The starting design is a 90-residue minibinder that lies against a sulfurtransferase from Arthrobacter, presenting two helices and the loop between them.

Starting design: MIRFFSRFFLKNMSRFYRFIVRGLLKKIYERKKKSDDDDKTVKLTVLFLQFLQKYEDLQYEYYKNGGSGKVSDKLVEEFIRAFLEVIKAL

Target: MREIIGRAGTTVLDVRSEAEFVGERFWPSGGMQPGGRAGHIPTAVHRPFGQLYDARGAFLPVEELLKAMPVPELEEEDELITYCTVGGRAATAWYVLTEILGHKQVRVYDGSWAEWGLSADAPVETGKVPASA

This is the structural model for those sequences.
């Protein structure tokens, strides 16, 4: 359940907007959820979905996707886990990471923030990740 | 039927959505490989992003209502229509 937080060889990618990631809103359109908490999964790396397409709405070509979705150097056994609010953007990012960029160990956290942020027991972080991290 | 479809669909949507996304994005990137983004490729991508938004609108309403809530027939129709618009543009 929560055992993936800080686990060596696992990187969690939050593909939501900055406002969602820092805890300014629970939902993409705005607002808080009664009984819920806004923020992100501890240690999650922020990789906003909006950076995957250009101003026309066209998805970026492969070479530009590499710049938009930088991930740490990974060992072959290492994994990436994508999440967003309800899983839609995370599934799109999963396709990009696996089928376009060639990462072999990518999973989607289907429940995403709608599940995590409504769970009383789940740890939550707010604010931006330091640039040097 | 509508009640069964809505409940089943919302509860199991992530697997269904990923299957659809895989097919649609494969088509989009195949077109990009053949040429720079022509008008048809850009249109298809915009329709896909609209479909993604309608998927999220359904899930958003479902979760805001406590995960067992009713989702309006209007949002279901908009989701289906957005999917069909992508299919028509393929």
């Amino acid at each position: 359940m929560r055992e993936i937080i800080g686990r060596a060889g696992t990187t969690v990618l939050d593909v939501r907007s900055e406002a969602e990631f820092v805890g300014e809103r629970f939902w993409p359109s705005g607002g808080m959820q009664p009984g819920g908490r806004a923020g992100h999964i501890p240690t999650a790396v922020h990789r906003p979905f909006g950076q995957l397409y250009d101003a026309r709405g066209a998805f970026l070509p492969v070479e530009e996707l590499l710049k938009a979705m930088p991930v740490p150097e990974l060992e072959e056994e290492d994994e990436l886990i994508t999440y967003c609010t309800v899983g839609g953007r995370a599934a799109t990012a999963w396709y990009v990471l696996t089928e376009i960029l060639g990462h072999k160990q990518v999973r989607v956290y289907d429940g995403s923030w709608a599940e995590w942020g409504l769970s009383a027991d789940a740890p939550v972080e707010t604010g931006k990740v330091p640039a040097s991290a | 039927m509508i009640r069964f479809f809505s409940r089943f669909f919302l509860k199991n949507m992530s697997r269904f959505y990923r299957f659809i996304v895989r097919g649609l994005l494969k088509k989009i990137y195949e077109r990009k490989k053949k040429s720079d983004d022509d008008d048809k490729t850009v249109k298809l991508t915009v329709l896909f992003l609209q479909f993604l938004q309608k998927y999220e609108d359904l899930q958003y309403e479902y979760y805001k209502n406590g995960g067992s809530g009713k989702v309006s027939d209007k949002l279901v129709e908009e989701f289906i229509r957005a999917f069909l618009e992508v299919i028509k543009a393929l």

Helix 1 runs from the target's Asp110 past Ala91 and Tyr95 to Phe59. Helix 2 returns from the target's Phe59 loop, across Phe49 and Arg89, to Trp27. Every structure and outcome here is computed, not measured. Each mutant is made from, and compared with, the best design so far, called the working design.

## Mutant 1

Problem: Binder Tyr29 touches target Phe59, Leu65 and Ile100 and hydrogen-bonds to the Leu60 backbone; binder Glu30 has no steady contact. Classify the effect of p.Tyr29Phe with p.Glu30Lys on binding as increased, decreased or unchanged.

Solution: Increased, by prediction, and both are kept. Phe29 loses the hydrogen bond but adds target Tyr95, while Lys30 stays free. This greasy patch may prefer a plain ring, though neither substitution is tested alone.

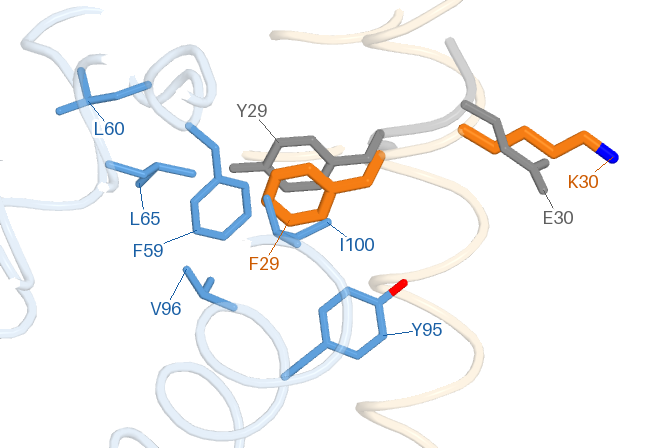
Substitutions p.Tyr29Phe and p.Glu30Lys (old side chains gray, new orange) near target Phe59, Leu65, Tyr95 and Ile100 (blue). These views use one predicted model apiece and draw its polar contacts as dashes; the text follows the consensus of the predictions, so the two can differ.

## Mutant 2

Problem: Leu25, in binder helix 1, rests on target Phe59, Thr92 and Tyr95. Does p.Leu25Pro enhance affinity over the working design?

Solution: No, predicted affinity is greatly diminished, and no reliable pose emerges. Proline probably distorts the helix as well as removing hydrophobic packing.

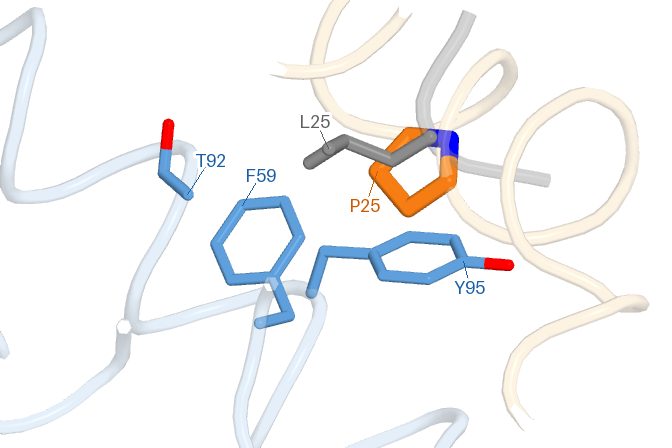
Substitution p.Leu25Pro, overlaid on the earlier pose, with target Phe59, Thr92 and Tyr95.

## Mutant 3

Problem: In helix 2, Glu56 touches target Val86 and forms a salt bridge with Arg89; binder Tyr63 meets target Trp27, Val86 and Ala114. Is p.Glu56Arg with p.Tyr63Leu harmful or helpful?

Solution: Harmful, the prediction suggests. The new arginine touches target Pro28 and brings positive charge near Arg89, while the leucine retains only Trp27. Repulsion and lost packing could both contribute.

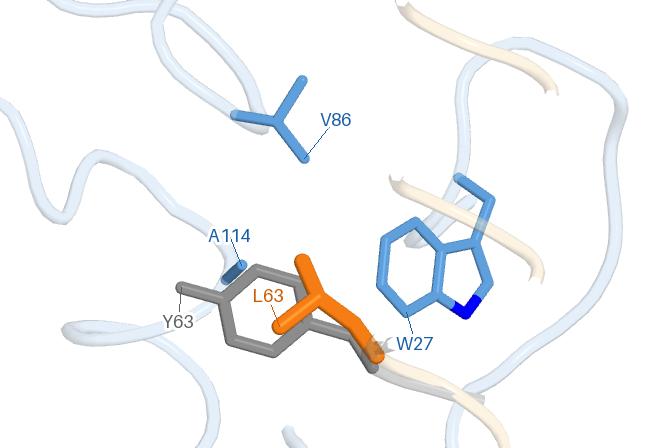
Substitution p.Tyr63Leu beside target Trp27, Val86 and Ala114.

## Mutant 4

Problem: Thr45, in binder helix 2, lies against target Gly57, Ala58 and Phe59. Say we introduce p.Thr45Ser. Gain, loss or no real change in binding?

Solution: A predicted gain, and it is carried forward. Ser45 keeps target Ala58 and Phe59, while binder Val46 and Leu49 now reach target Gly57. Removing a methyl group may let the helix settle closer to this loop.

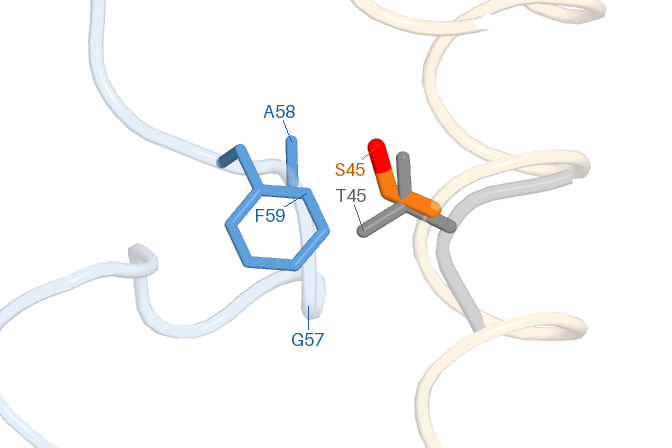
Substitution p.Thr45Ser beside target Gly57, Ala58 and Phe59.

## Mutant 5

Problem: In helix 1, Tyr17 touches target Gly88 and Ala91, and Leu25 covers target Phe59, Thr92 and Tyr95. Should p.Tyr17Ser with p.Leu25Ala be avoided?

Solution: Yes, predicted binding drops. Ser17 only grazes the surface, and Ala25 retains just target Tyr95. The smaller side chains probably leave the interface underfilled.

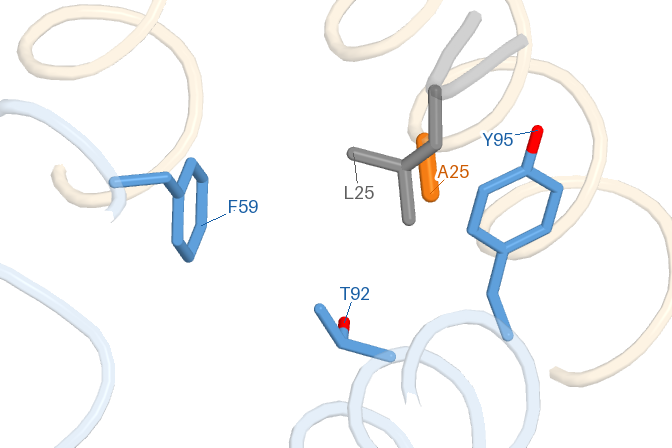
Substitution p.Leu25Ala beside target Phe59, Thr92 and Tyr95.

## Mutant 6

Problem: Arg15, in binder helix 1, has no lasting target contact. Is binding increased, decreased or unchanged by p.Arg15Gln?

Solution: Essentially unchanged, as computed. Gln15 finds no partner either, which likely explains the indifference. The working design keeps arginine.

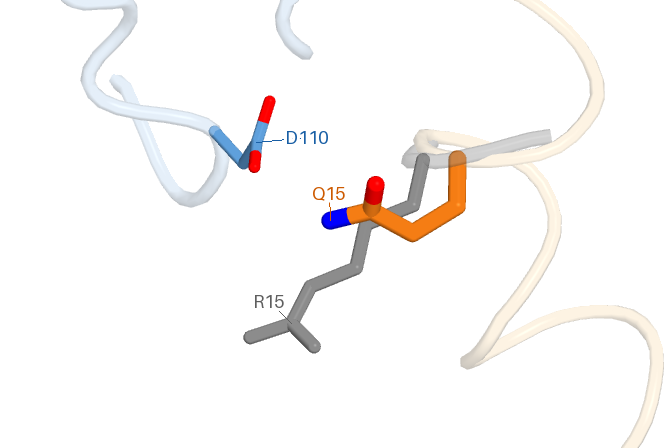
Substitution p.Arg15Gln with target Asp110.

## Mutant 7

Problem: Leu49, in binder helix 2, nestles among target Phe49, Tyr53, Gly57 and Phe59. Does the p.Leu49Pro mutant show enhanced affinity?

Solution: No, modelled affinity is sharply diminished, and the binder's placement becomes uncertain. Proline lacks the backbone NH that a helix uses, so it probably disrupts both the helix and its packing.

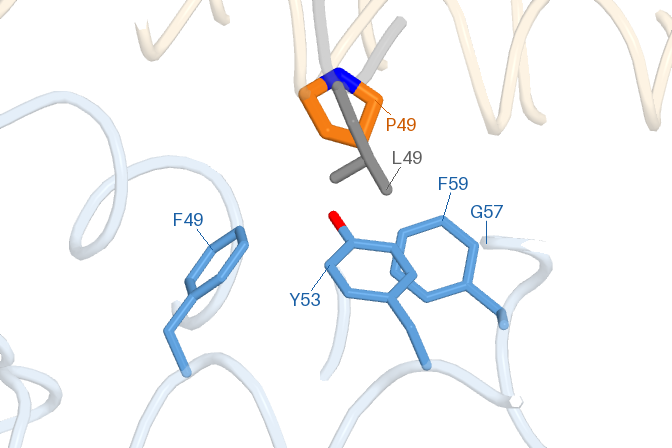
Substitution p.Leu49Pro with target Phe49, Tyr53, Gly57 and Phe59.

## Mutant 8

Problem: Binder Lys32 hydrogen-bonds to the target's Phe59 backbone. In helix 2, Val46 touches target Gly57; Phe48, target Phe59 and Thr92; and Tyr60, target Trp27, Pro28, Thr85 and Val86. Is combining p.Lys32Arg, p.Val46Ile, p.Phe48Tyr and p.Tyr60Glu harmful or helpful?

Solution: Neither, by prediction, and none is kept. Arg32 preserves the backbone bond, Ile46 adds target Arg56, and Tyr48 hydrogen-bonds to target Thr92. Glu60 gives up most of its packing but hydrogen-bonds to target Ser29. Gains and losses may cancel.

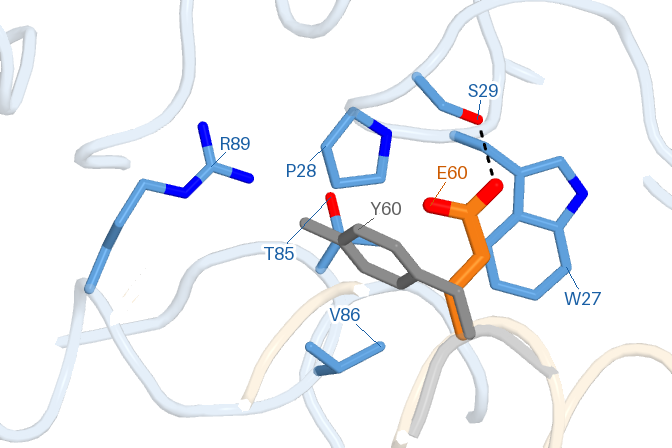
Substitution p.Tyr60Glu near target Trp27, Pro28, Ser29 and Val86.

## Mutant 9

Problem: Binder Phe48 leans on target Phe59 and Thr92. Say we engineer in p.Phe48Leu. Gain, loss or no real change?

Solution: No real change is predicted, so Phe48 stays. Leucine holds target Phe59 but releases Thr92, which binder Tyr17 and Val21 pick up, perhaps compensating.

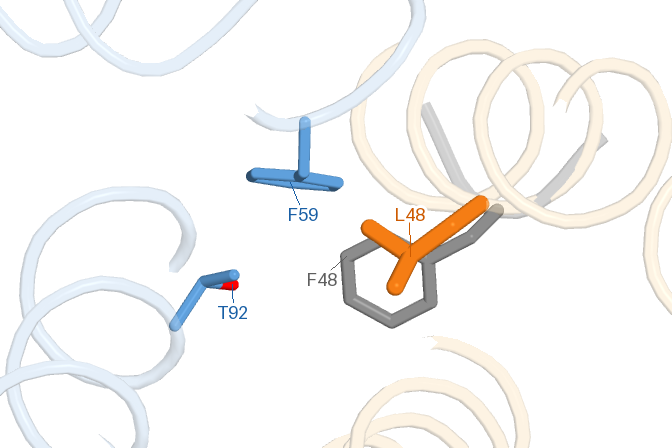
Substitution p.Phe48Leu beside target Phe59 and Thr92.

## Mutant 10

Problem: Binder Phe48 contacts target Phe59 and Thr92, and binder Tyr63 contacts target Val86 and Ala114. Should p.Phe48Tyr with p.Tyr63Phe be avoided?

Solution: Not necessarily; the pair is computed to be neutral, though it is not adopted. Both rings keep their partners, and Tyr48 adds a hydrogen bond to target Thr92. The hydroxyls seem to matter little.

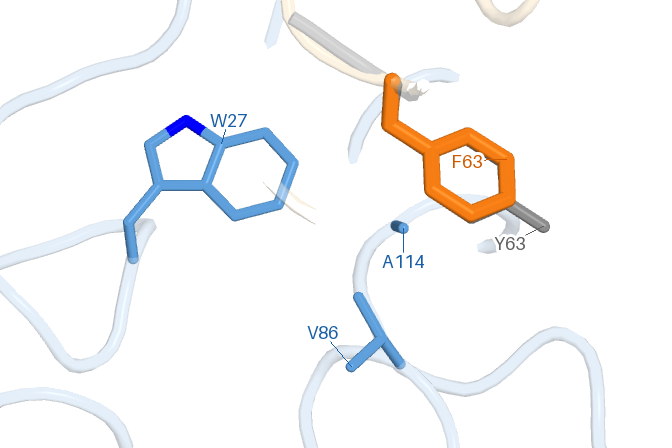
Substitution p.Tyr63Phe near target Trp27, Val86 and Ala114.

## Mutant 11

Problem: Binder Val46 touches target Gly57, and binder Phe48 touches target Phe59 and Thr92. Classify binding after p.Val46Ile with p.Phe48Leu as increased, decreased or unchanged.

Solution: About unchanged in the prediction, and neither is kept. Ile46 stays on target Gly57 and Leu48 on target Phe59, with helix 1 again covering target Thr92. Both sites appear to tolerate similar hydrophobic residues.

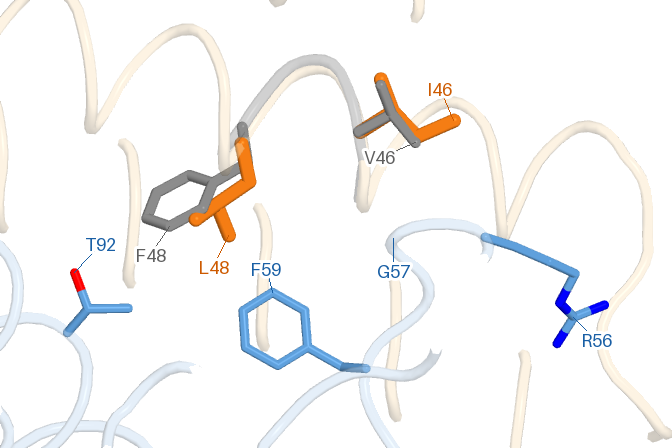
Substitutions p.Phe48Leu and p.Val46Ile near target Arg56, Gly57, Phe59 and Thr92.

## Mutant 12

Problem: Asp37, in the binder's connecting loop, forms a salt bridge with target Arg56 but sits near the like-charged Asp54. Does p.Asp37Trp enhance affinity?

Solution: No, expected affinity is diminished. Trp37 lies on target Leu60 and Pro61 and bonds to the Phe59 backbone, while binder Lys32 loses its bond there. The new packing apparently cannot repay the lost salt bridge.

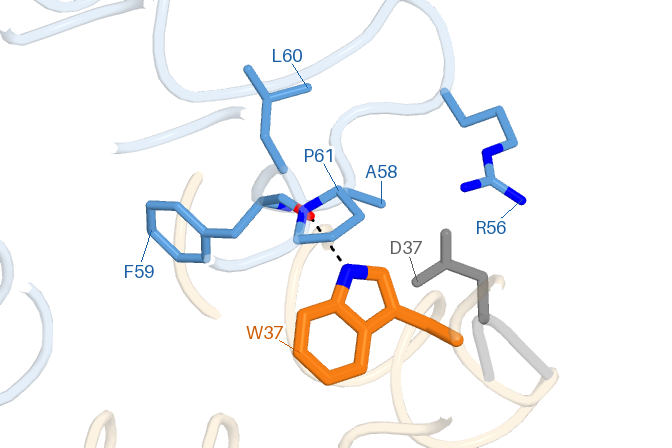
Substitution p.Asp37Trp near target Arg56, Phe59, Leu60 and Pro61.

## Mutant 13

Problem: Binder Glu56 touches target Val86 and Gly88 and engages both the charge and backbone of Arg89; binder Lys64 rests on target Trp27. Is p.Glu56Asp with p.Lys64Trp harmful or helpful?

Solution: Harmful, as modelled. Asp56 touches only target Pro28, and Trp64 shifts to target Pro34. Aspartate keeps the charge but may be too short for the salt bridge; the tryptophan could share the blame.

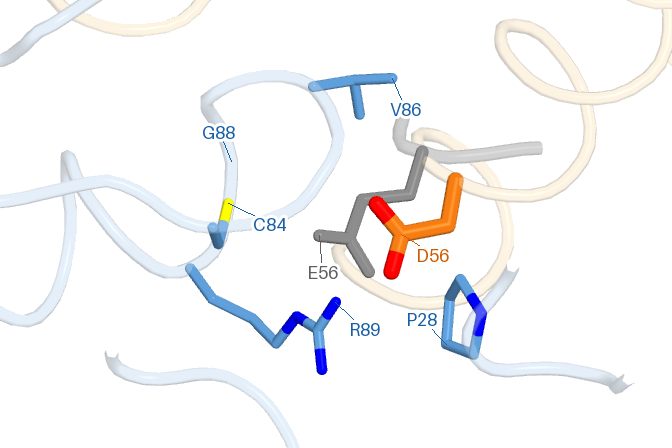
Substitution p.Glu56Asp near target Pro28, Val86, Gly88 and Arg89.

## Mutant 14

Problem: On the binder, Arg22 touches target Trp94 and Tyr95; Leu25, target Phe59, Thr92 and Tyr95; Lys32, target Phe59; and Leu52, target Phe49, Gly88 and Arg89. Say we combine p.Arg22Tyr, p.Leu25Phe, p.Lys32Ile and p.Leu52Phe. Gain, loss or no real change?

Solution: A large predicted loss, with no trustworthy pose to inspect. Rings may overcrowd the leucine sites, but no single substitution can be blamed.

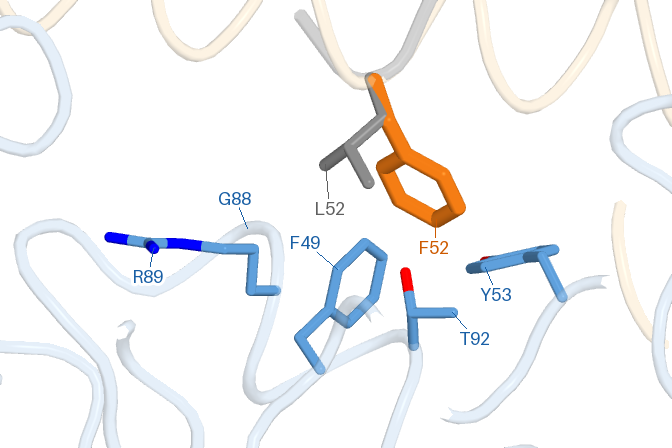
Substitution p.Leu52Phe with target Phe49, Tyr53, Gly88 and Arg89.

## Mutant 15

Problem: Val21, in binder helix 1, just brushes target Ala91 and Thr92. Binder Arg3 and Gly66, in loops, and Asp39, in helix 2, lack steady contacts. Should the combination of p.Arg3His, p.Val21Ile, p.Asp39Glu and p.Gly66Pro be avoided?

Solution: No, it boosts predicted binding, and all four join the working design. Ile21 settles on target Ala91, and binder Ser14 hydrogen-bonds to target Asp110. Isoleucine may fill a gap, though the other three, still off the interface, could act indirectly.

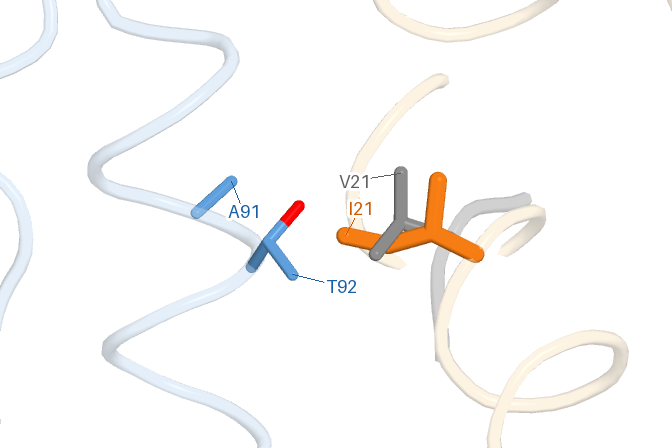
Substitution p.Val21Ile beside target Ala91 and Thr92.

## Mutant 16

Problem: Binder Leu49 contacts target Phe49, Tyr53, Gly57 and Phe59. Classify binding after p.Leu49Arg as increased, decreased or unchanged.

Solution: Decreased, by computation. Arginine keeps target Tyr53 and hydrogen-bonds to the Gly57 backbone, but leaves both phenylalanines. A charged group probably suits this aromatic patch poorly.

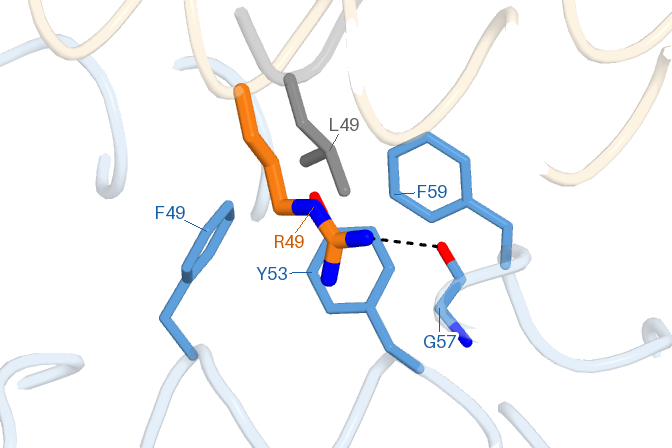
Substitution p.Leu49Arg with target Phe49, Tyr53, Gly57 and Phe59.

## Mutant 17

Problem: Binder Arg18 pairs with target Asp110 and touches Ala91, Trp94 and Val108. Binder Phe29 meets target Phe59, Leu65, Tyr95 and Ile100; Val42, target Arg56 and Ala58; and Phe48, target Phe59 and Thr92. Do p.Arg18Tyr, p.Phe29Asn, p.Val42Lys and p.Phe48His together enhance affinity?

Solution: No, predicted affinity is greatly diminished. Tyr18 trades the salt bridge for a hydrogen bond, Asn29 keeps only target Tyr95, and Lys42 faces the target's positive Arg56. These costs likely outweigh the hydrogen bonds from His48 to target Tyr53 and Thr92.

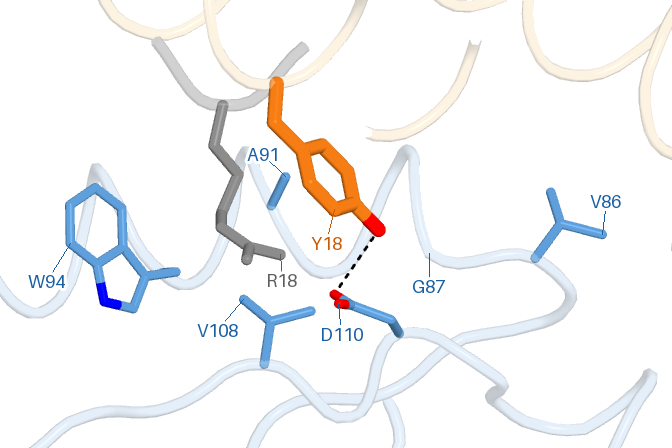
Substitution p.Arg18Tyr near target Ala91, Trp94, Val108 and Asp110.

## Mutant 18

Problem: Lys11, in binder helix 1, has no steady partner; binder Leu49 touches target Phe49, Tyr53, Gly57 and Phe59. Is p.Lys11Pro with p.Leu49Ile harmful or helpful?

Solution: Harmful, according to the prediction. Ile49 retains only target Tyr53, and binder Ser14 lets go of target Asp110. Isoleucine's branching may fit badly, proline may unsettle helix 1, or both.

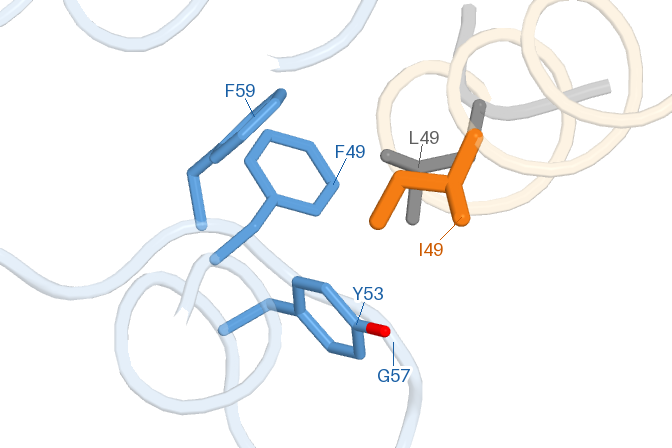
Substitution p.Leu49Ile with target Phe49, Tyr53, Gly57 and Phe59.

## Mutant 19

Problem: The backbone of binder Lys26 hydrogen-bonds to target Tyr95. In helix 2, Leu52 touches target Phe49, Gly88 and Arg89; Tyr55 meets target Gly88; and Glu56 pairs with target Arg89. Say we introduce p.Lys26Arg, p.Leu52Lys, p.Tyr55Lys and p.Glu56Leu. Gain, loss or no real change?

Solution: A large computed loss, and the binder cannot be placed reliably. Adding lysines near target Arg89 while removing its acidic partner plausibly causes repulsion.

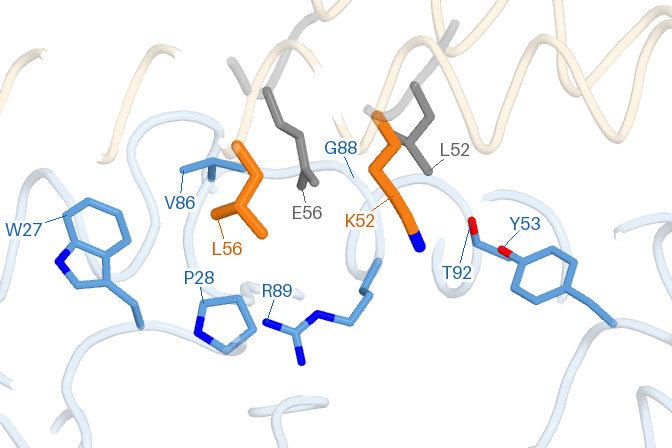
Substitutions p.Glu56Leu and p.Leu52Lys with target Tyr53, Val86, Gly88 and Arg89.

## What this target wants

The best design is mutant 15, carrying p.Arg3His, p.Val21Ile, p.Tyr29Phe, p.Glu30Lys, p.Asp39Glu, p.Thr45Ser and p.Gly66Pro. It is predicted to be far better than the start, with a confidently modelled interface.

Final design: MIHFFSRFFLKNMSRFYRFIIRGLLKKIFKRKKKSDDDEKTVKLSVLFLQFLQKYEDLQYEYYKNPGSGKVSDKLVEEFIRAFLEVIKAL

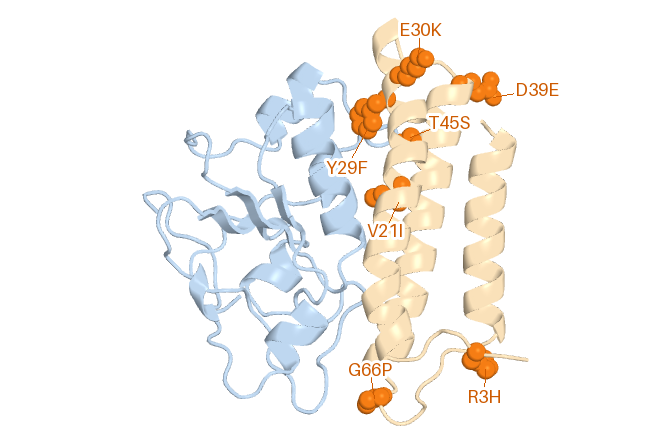
The final complex, with the target pale blue, the binder pale orange and side chains that differ from the start as orange spheres.

The predictions favor a hydrophobic center: binder Leu25 and Phe29 against target Phe59 and Tyr95, and binder Leu49 and Leu52 against target Phe49. They prefer serine to threonine at binder position 45 and, less certainly, isoleucine at 21. Position 48 accepts phenylalanine, leucine or tyrosine.

Around this center they favor complementary charges, with binder Arg18, Asp37 and Glu56 facing target Asp110, Arg56 and Arg89, respectively. They disfavor proline at binder positions 25 and 49, arginine at 49 and tryptophan at 37. On the weaker evidence of combined substitutions, they also argue against resizing the central leucines, shortening Glu56 or placing positive charge beside the target's arginines.